# Aromatic Rings and Acidic Patches: Mutating a Minibinder Against a YkgJ Family Protein

## The site and the starting design

The target was a YkgJ family cysteine cluster protein from a Chloroflexota bacterium. The site posed a mixed chemical problem. Large aromatic side chains (Trp37, Tyr40, Trp42, Tyr71 and Trp113) offered broad greasy surfaces, while acidic residues (Glu33, Glu78, Glu84, Asp114 and Glu125) lay among them. A binder had to cover the rings without burying unpaired charge or placing acid against acid.

Target sequence: MLFAIDNLPAAMSDPSKFPFKFNPSACETCRGECCRWGGYVWVTEEEIRAMAELMNLDLEAFADEYVKAAYGRLSLQERLREGEYHCCLFDPFNNRCLVYQARPEQCRTFPFWDAYRENYGLLLEICPGVSLKE

The binder was a 74-residue helical minibinder. Its helix 3 faced Tyr40, Trp42, Tyr71 and Tyr85 of the target. A loop then ran past Trp113 and the glycines at 38 and 39, and helix 4 covered Trp37 and the target's Leu122 region.

Starting binder sequence: MKKYTEKEELKIVKEFLKKKGYSDEIINKLIKEAKDEKEAVDRLVIYLAEKDSKYADAPNPSLLVALLAEELEQ

Predicted complex (target, then binder):
Amino acid sequence: MLFAIDNLPAAMSDPSKFPFKFNPSACETCRGECCRWGGYVWVTEEEIRAMAELMNLDLEAFADEYVKAAYGRLSLQERLREGEYHCCLFDPFNNRCLVYQARPEQCRTFPFWDAYRENYGLLLEICPGVSLKE
Amino acid sequence: MKKYTEKEELKIVKEFLKKKGYSDEIINKLIKEAKDEKEAVDRLVIYLAEKDSKYADAPNPSLLVALLAEELEQ
Repeated sequence: MLFAIDNLPAAMSDPSKFPFKFNPSACETCRGECCRWGGYVWVTEEEIRAMAELMNLDLEAFADEYVKAAYGRLSLQERLREGEYHCCLFDPFNNRCLVYQARPEQCRTFPFWDAYRENYGLLLEICPGVSLKE
Repeated sequence: MKKYTEKEELKIVKEFLKKKGYSDEIINKLIKEAKDEKEAVDRLVIYLAEKDSKYADAPNPSLLVALLAEELEQ
């Protein structure tokens, strides 16, 4: 069930199948709401390597600081900041993902997740890049 | 934007799973195995994502629970 990384298209993320559209230019000025929620960002070893290279860290050093094993998978760590969990690679002072250019497939396919196909009201509230098609 | 406390999240995801017909026995077991409310929410969300492909792409417990809360009101 693993879906493609940068070299292959994400088979389950066809934007034409959603009732909303996404303008990625909005990410340039966004508060980073998608990174300000607790949870898991599932990552492959190849994605970990790409992020480590972007940060100029050895793979082991990156994994020790930013990756955790959970539920038989690998995920980015989270950080608790003033009562909110954030992705560990989110910079809340500049509202930027430190590894945006190498972000995992899960983050690349957001907001086109099946959970939002029929219930997308929350997206309209949290993601400034999301708007309805008409 | 309003976020739920961990206690509120647990109540929401429990209610959602029960409404969808998942057994109380499994739900209670996953909660009992958790060390705290945050882990209980995580275990229930991961269970849902494993059982229902609609939620497989959305493993952000807090974000998914907020979505589930909206679905419960519908």

Everything here was computed, not measured: the structures are models, and each binding change reflects how a structure prediction model scored that mutant's interface. Each mutant was compared with the incumbent, the best design so far, and replaced it only if it was predicted to bind better.

## Helix 3 and the loop facing Tyr40

The first mutant carried E6I in helix 1 and R43M in helix 3, and was less likely to bind, by the model. Glu6 had only grazed the target's Tyr85, and Ile6 found no lasting contact. Arg43 had lain against the target's Tyr71, and Met43 still did. The loss may reflect the missing positive charge beside that electron-rich ring, though the pair was not separated. The incumbent stayed.

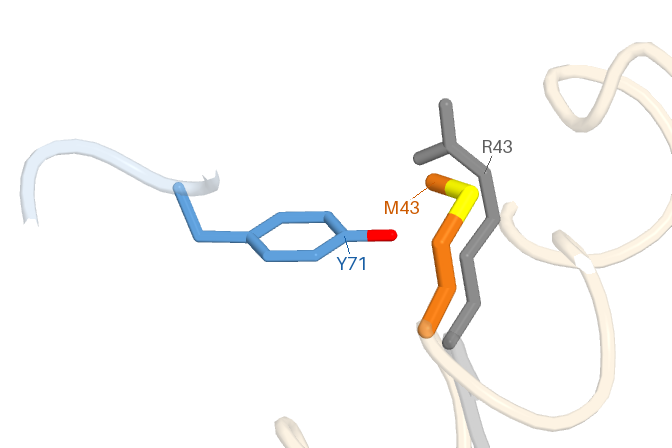
The R43M mutation, with the binder's old side chain in gray, the new one in orange and the target's Tyr71 in blue. Each close-up shows one of several predicted models, with close polar atoms joined by dashes; the text follows the consensus of the predictions, so the two can differ.

K38M in helix 3 and N60L in the loop were together predicted to be neutral, so the incumbent was kept. Lys38 had formed a salt bridge with the target's Glu78 and rested on Tyr85; Met38 kept only the Tyr85 contact. Asn60 had brushed several residues around Gly38, whereas Leu60 settled on Gly39. One possible reading is that the new greasy contact offset the lost charge pair.

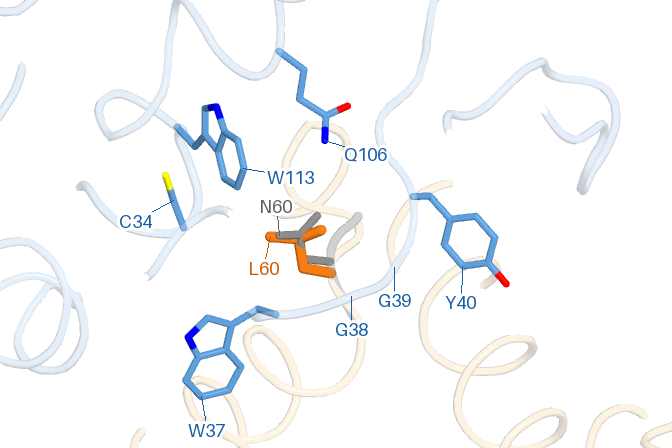
The N60L mutation near the target's Trp37, Gly38, Gly39 and Tyr40.

The next mutant joined R43L in helix 3 to L67F in helix 4, and its predicted affinity fell. Leu43 kept the contact with the target's Tyr71 but, like methionine, lacked arginine's charge. Leu67 had touched Ala115, Tyr116 and Asn119 of the target. Phe67 gave up Ala115, reached Leu122 and Leu123, and gained a hydrogen bond from its own backbone to Asn119. Contacts made by the binder's Ile46 and Leu63 also thinned, perhaps because the bulkier ring fitted poorly. The incumbent was unchanged.

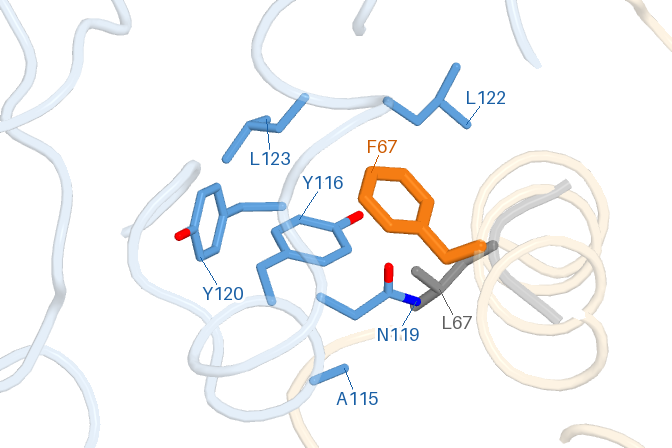
The L67F mutation beside the target's Tyr116, Asn119, Leu122 and Leu123.

D42M in helix 3 and N60S in the loop were predicted to weaken binding greatly, and neither was kept. Asp42 had both hydrogen-bonded to and lain against the target's Tyr40. Met42 touched more rings, adding Trp42 and Tyr71, but could not replace the hydrogen bond, a plausible cause of the drop. Ser60, meanwhile, gained a side-chain hydrogen bond to the backbone of Gly38, so its contacts gave no obvious reason for the loss.

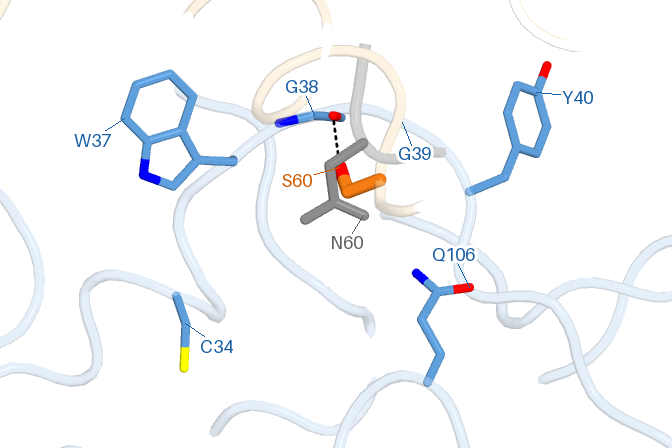
The N60S mutation near the target's Trp37, Gly38, Gly39 and Tyr40.

K38S in helix 3, paired with N60H in the loop, was inferior by the score, leaving the incumbent in place. Ser38 lost both the salt bridge to the target's Glu78 and the contact with Tyr85, presumably because it is short and uncharged. His60 rested on Gly39, much as leucine had. The pairing left the blame unassigned.

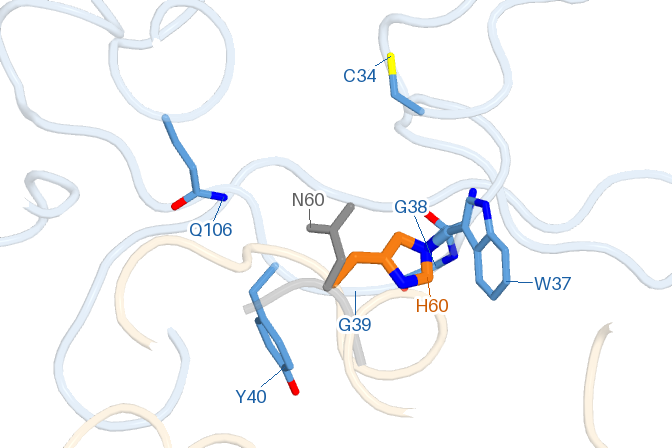
The N60H mutation near the target's Trp37, Gly38, Gly39 and Tyr40.

## Helix 4 and the loop beside Trp113

S62A and E70R, both in helix 4, were predicted to be beneficial together, and both were carried forward. Ala62 kept the contact with the target's Trp37 that Ser62 had made. At position 70 the change was larger: Glu70 had sat near the target's Glu125, acid facing acid, while Arg70 formed a salt bridge with it and also lay against Leu122. Swapping repulsion for attraction is the likely source of the gain, although S62A was not tested alone.

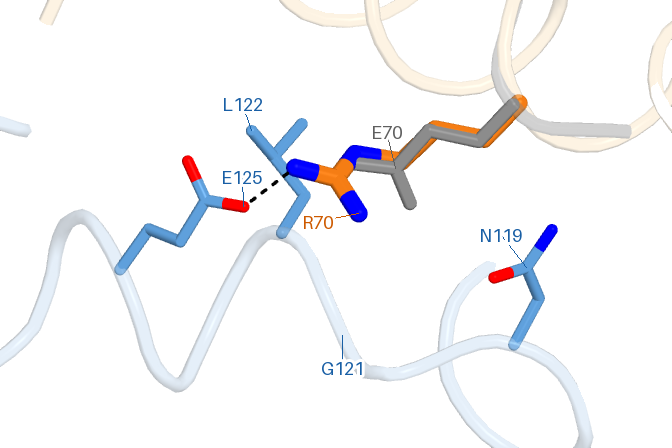
The E70R mutation beside the target's Leu122 and Glu125.

Against this new incumbent, D57W in the loop and R70M in helix 4 made a mutant far less likely to bind, by the model. Trp57 kept Asp57's contact with the target's Trp113 and added Glu105 and Gln106. Met70 still lay along Leu122 and touched Gly121, but being uncharged it could not pair with Glu125, which may account for part of the fall. Both mutations were dropped.

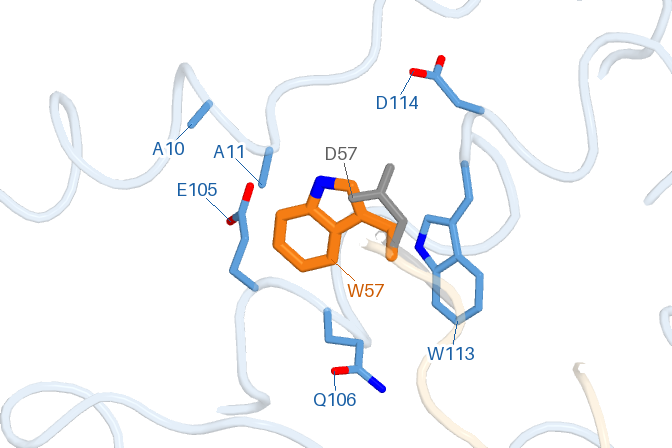
The D57W mutation near the target's Glu105, Gln106, Trp113 and Asp114.

D57V in the loop and L63A in helix 4 came next, and predicted affinity fell sharply. Val57 still met the target's Trp113. Leu63 had filled the space between Trp37, Leu122 and Ile126 of the target; Ala63 touched only Trp37. The lost greasy bulk is a reasonable suspect, but the effect of D57V could not be separated from it. The incumbent stood.

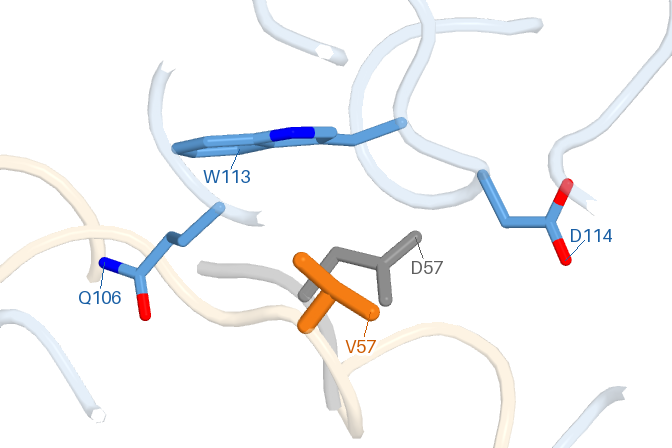
The D57V mutation near the target's Gln106, Trp113 and Asp114.

K3N, near the binder's start, was combined with L67Y in helix 4, and the mutant was strongly inferior by the score. Lys3 had bridged to the target's Glu84, hydrogen-bonded to the backbone of Arg36 and rested on Trp37. Asn3 kept none of this, and its lack of positive charge near an acid probably hurt. Tyr67 held Tyr116 and Asn119 but, like phenylalanine, lost Ala115. Neither mutation was retained.

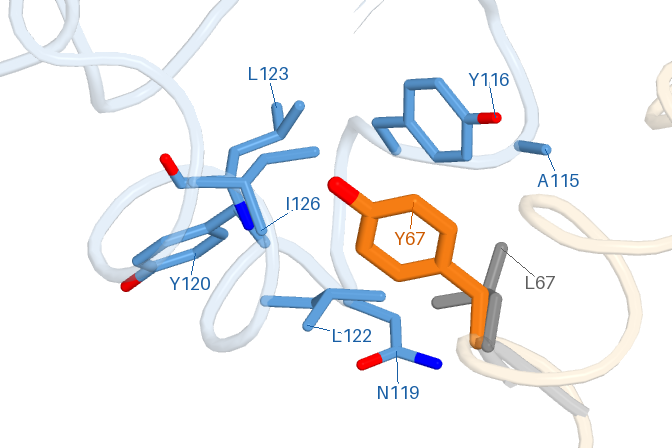
The L67Y mutation beside the target's Ala115, Tyr116 and Asn119.

K54R and D57F, both in the loop, were predicted to weaken binding, and the incumbent remained. Arg54 kept the backbone-to-backbone hydrogen bond with the target's Ala115 but no longer rested against that residue. Phe57 kept the contact with Trp113. These modest changes do not clearly explain the result.

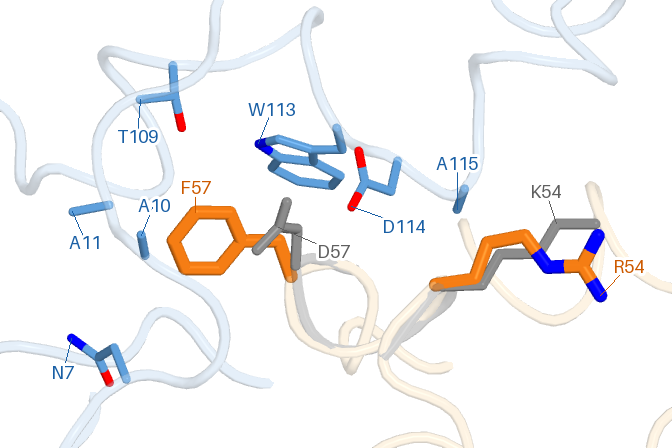
The K54R and D57F mutations near the target's Trp113, Asp114 and Ala115.

## Positions 42, 57, 60 and 67

N60S in the loop returned, now with L67H in helix 4, and the pair was more likely to bind, by the model. Both became part of the incumbent. In this background Asn60 already hydrogen-bonded to the backbone of the target's Gly38; Ser60 reached the backbone of both Trp37 and Gly38. His67 kept all of leucine's contacts with Ala115, Tyr116 and Asn119, and added a side-chain hydrogen bond to the backbone of Ala115. The added polar contacts probably helped, in shares that cannot be divided.

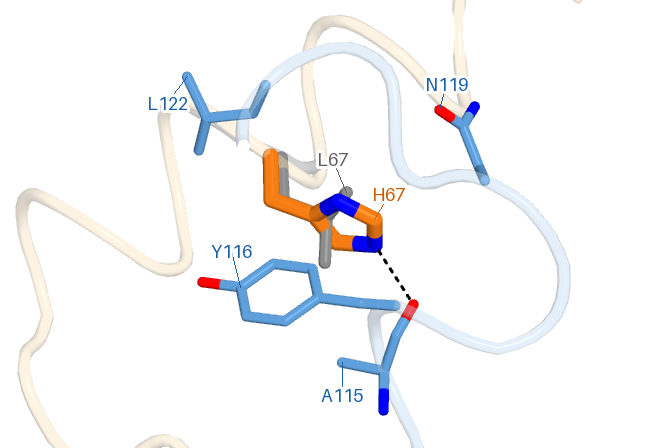
The L67H mutation beside the target's Ala115, Tyr116 and Asn119.

D57E and S60T, both in the loop, were predicted to be deleterious, so Asp57 and Ser60 stayed. Glu57 kept the target's Trp113 and gained a hydrogen bond to the backbone of Asp114. Thr60, in contrast, lost serine's hydrogen bonds to the backbone of Trp37 and Gly38 and merely rested on Trp37. That loss may have outweighed the gain.

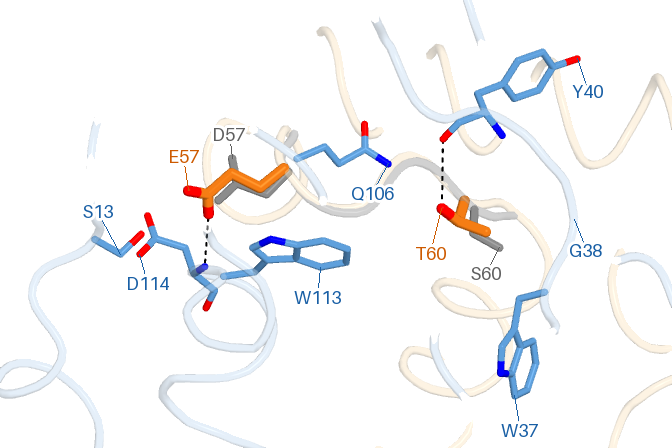
The D57E and S60T mutations near the target's Trp37, Gly38, Trp113 and Asp114.

D42L in helix 3 was tried with D57N in the loop, and the mutant was predicted to bind far more weakly. Leu42 lay against the target's Tyr40 and Tyr71 but, like methionine before it, lost aspartate's hydrogen bond to Tyr40, again a likely contributor. Asn57 kept Trp113 while removing a negative charge from the neighborhood of Asp114, a change that might have been expected to help. The incumbent was untouched.

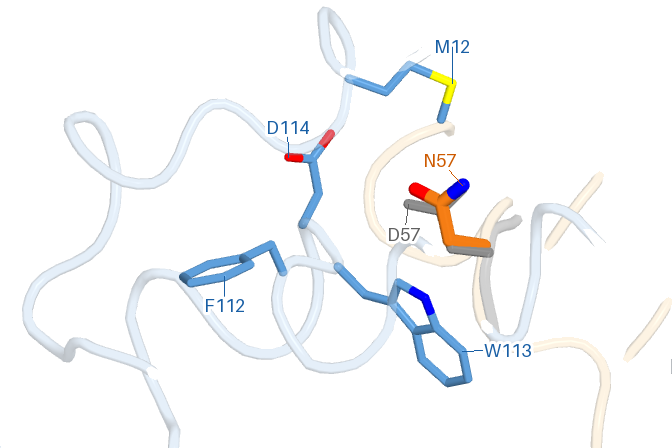
The D57N mutation near the target's Trp113 and Asp114.

## Helix 4 over Trp37

L63S and A66F, both in helix 4, gave a mutant that was inferior by the score. Ser63 still touched the target's Trp37 but lost Leu122, as might be expected of a small polar side chain replacing a greasy one. Phe66 met the same two residues as Ala66, Trp37 and Leu122, so its extra size brought no new partner. The incumbent held.

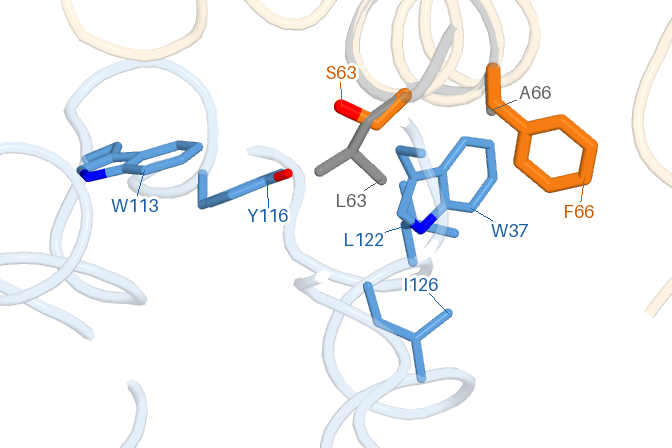
The L63S and A66F mutations near the target's Trp37, Leu122 and Ile126.

With K54Y in the loop and L63V in helix 4, predicted affinity fell, and both were set aside. Tyr54 kept its contacts with the target's Asp114 and Ala115 and gained a side-chain hydrogen bond to the backbone of Asp114, but it could not maintain lysine's salt bridge with Glu118. Val63, smaller than leucine, lost Leu122. Either loss could have contributed.

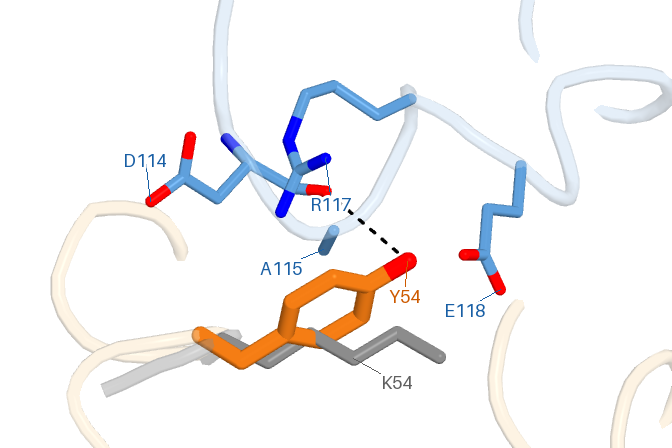
The K54Y mutation near the target's Asp114, Ala115 and Glu118.

A62I and L63P, neighbors in helix 4, were predicted to weaken binding and were not adopted. Ile62 left the target's Trp37 for Cys34, Phe110 and Ile126, while Pro63 kept Trp37 but lost Leu122. Contacts in the adjoining loop shifted too, including the loss of Ser60's hydrogen bond to Gly38. The bulkier Ile62 may have disturbed the local fit, but Pro63 could equally be responsible.

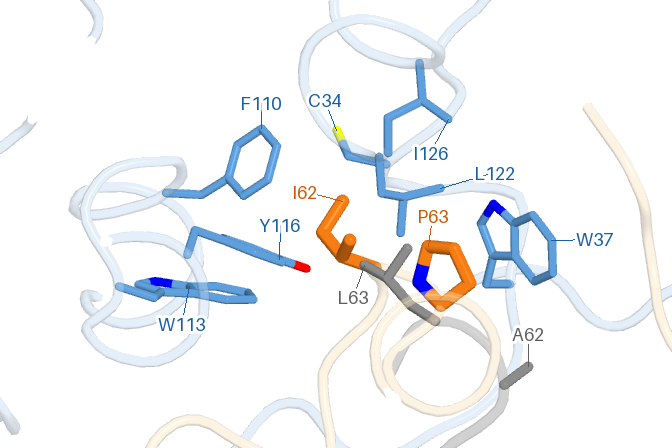
The A62I and L63P mutations near the target's Trp37, Phe110, Leu122 and Ile126, with the old binder laid onto the new pose.

## The loop at Ala58 and Pro59

A58I and P59G, adjacent in the loop, were predicted to strengthen binding, and both entered the incumbent. Ala58 had touched only the target's Trp113; Ile58 also covered Ala115 and Tyr116. Gly59 gave up proline's contacts with Tyr40, Trp42 and Gln106 in exchange for a backbone-to-backbone hydrogen bond with Tyr40. Ile58's larger greasy surface probably contributed, but the two mutations were never separated.

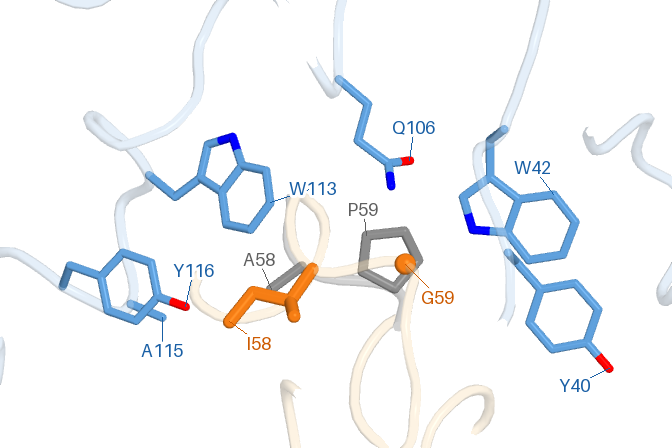
The A58I and P59G mutations near the target's Tyr40, Trp113, Ala115 and Tyr116.

This last mutant was the best design overall. It carried A58I, P59G, N60S, S62A, L67H and E70R, and was predicted to bind far better than the starting design, with a confidently modelled interface.

Final binder sequence: MKKYTEKEELKIVKEFLKKKGYSDEIINKLIKEAKDEKEAVDRLVIYLAEKDSKYADIGSPALLVAHLARELEQ

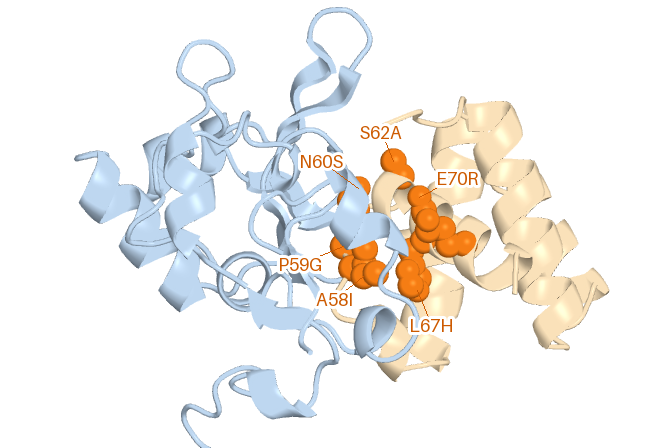
The whole final complex, with the target in pale blue, the binder in pale orange and the side chains that differ from the start as orange spheres.

## What this target wants from a binder

The predictions favored charge matched to the target's acids. Arginine at 70 suited Glu125, and lysine at 3 suited Glu33 and Glu84, though its only replacement was tested alongside L67Y. Aspartate at 42, bonded to Tyr40, looked especially valuable: both greasy substitutes came with large predicted losses, always in pairs. Arginine at 43 was also best left alone. Position 38 seemed more tolerant, since methionine was neutral in its pair.

In the loop, the predictions favored isoleucine at 58 with glycine at 59, and serine at 60, whose one poor showing came with D42M. Lysine at 54 and aspartate at 57 were the safest choices. All five replacements at 57 appeared in losing pairs, although contact with Trp113 always survived.

On helix 4, small alanine suited 62 and leucine suited 63, where four smaller residues all fared worse in pairs. Its contact with Leu122 cannot be the whole story, because the best design lost it too. Histidine at 67 combined packing with a hydrogen bond, whereas phenylalanine and tyrosine lost Ala115. What the predictions advise avoiding is acid facing Glu125, greasy side chains in place of Asp42, and extra bulk that brings no better contact.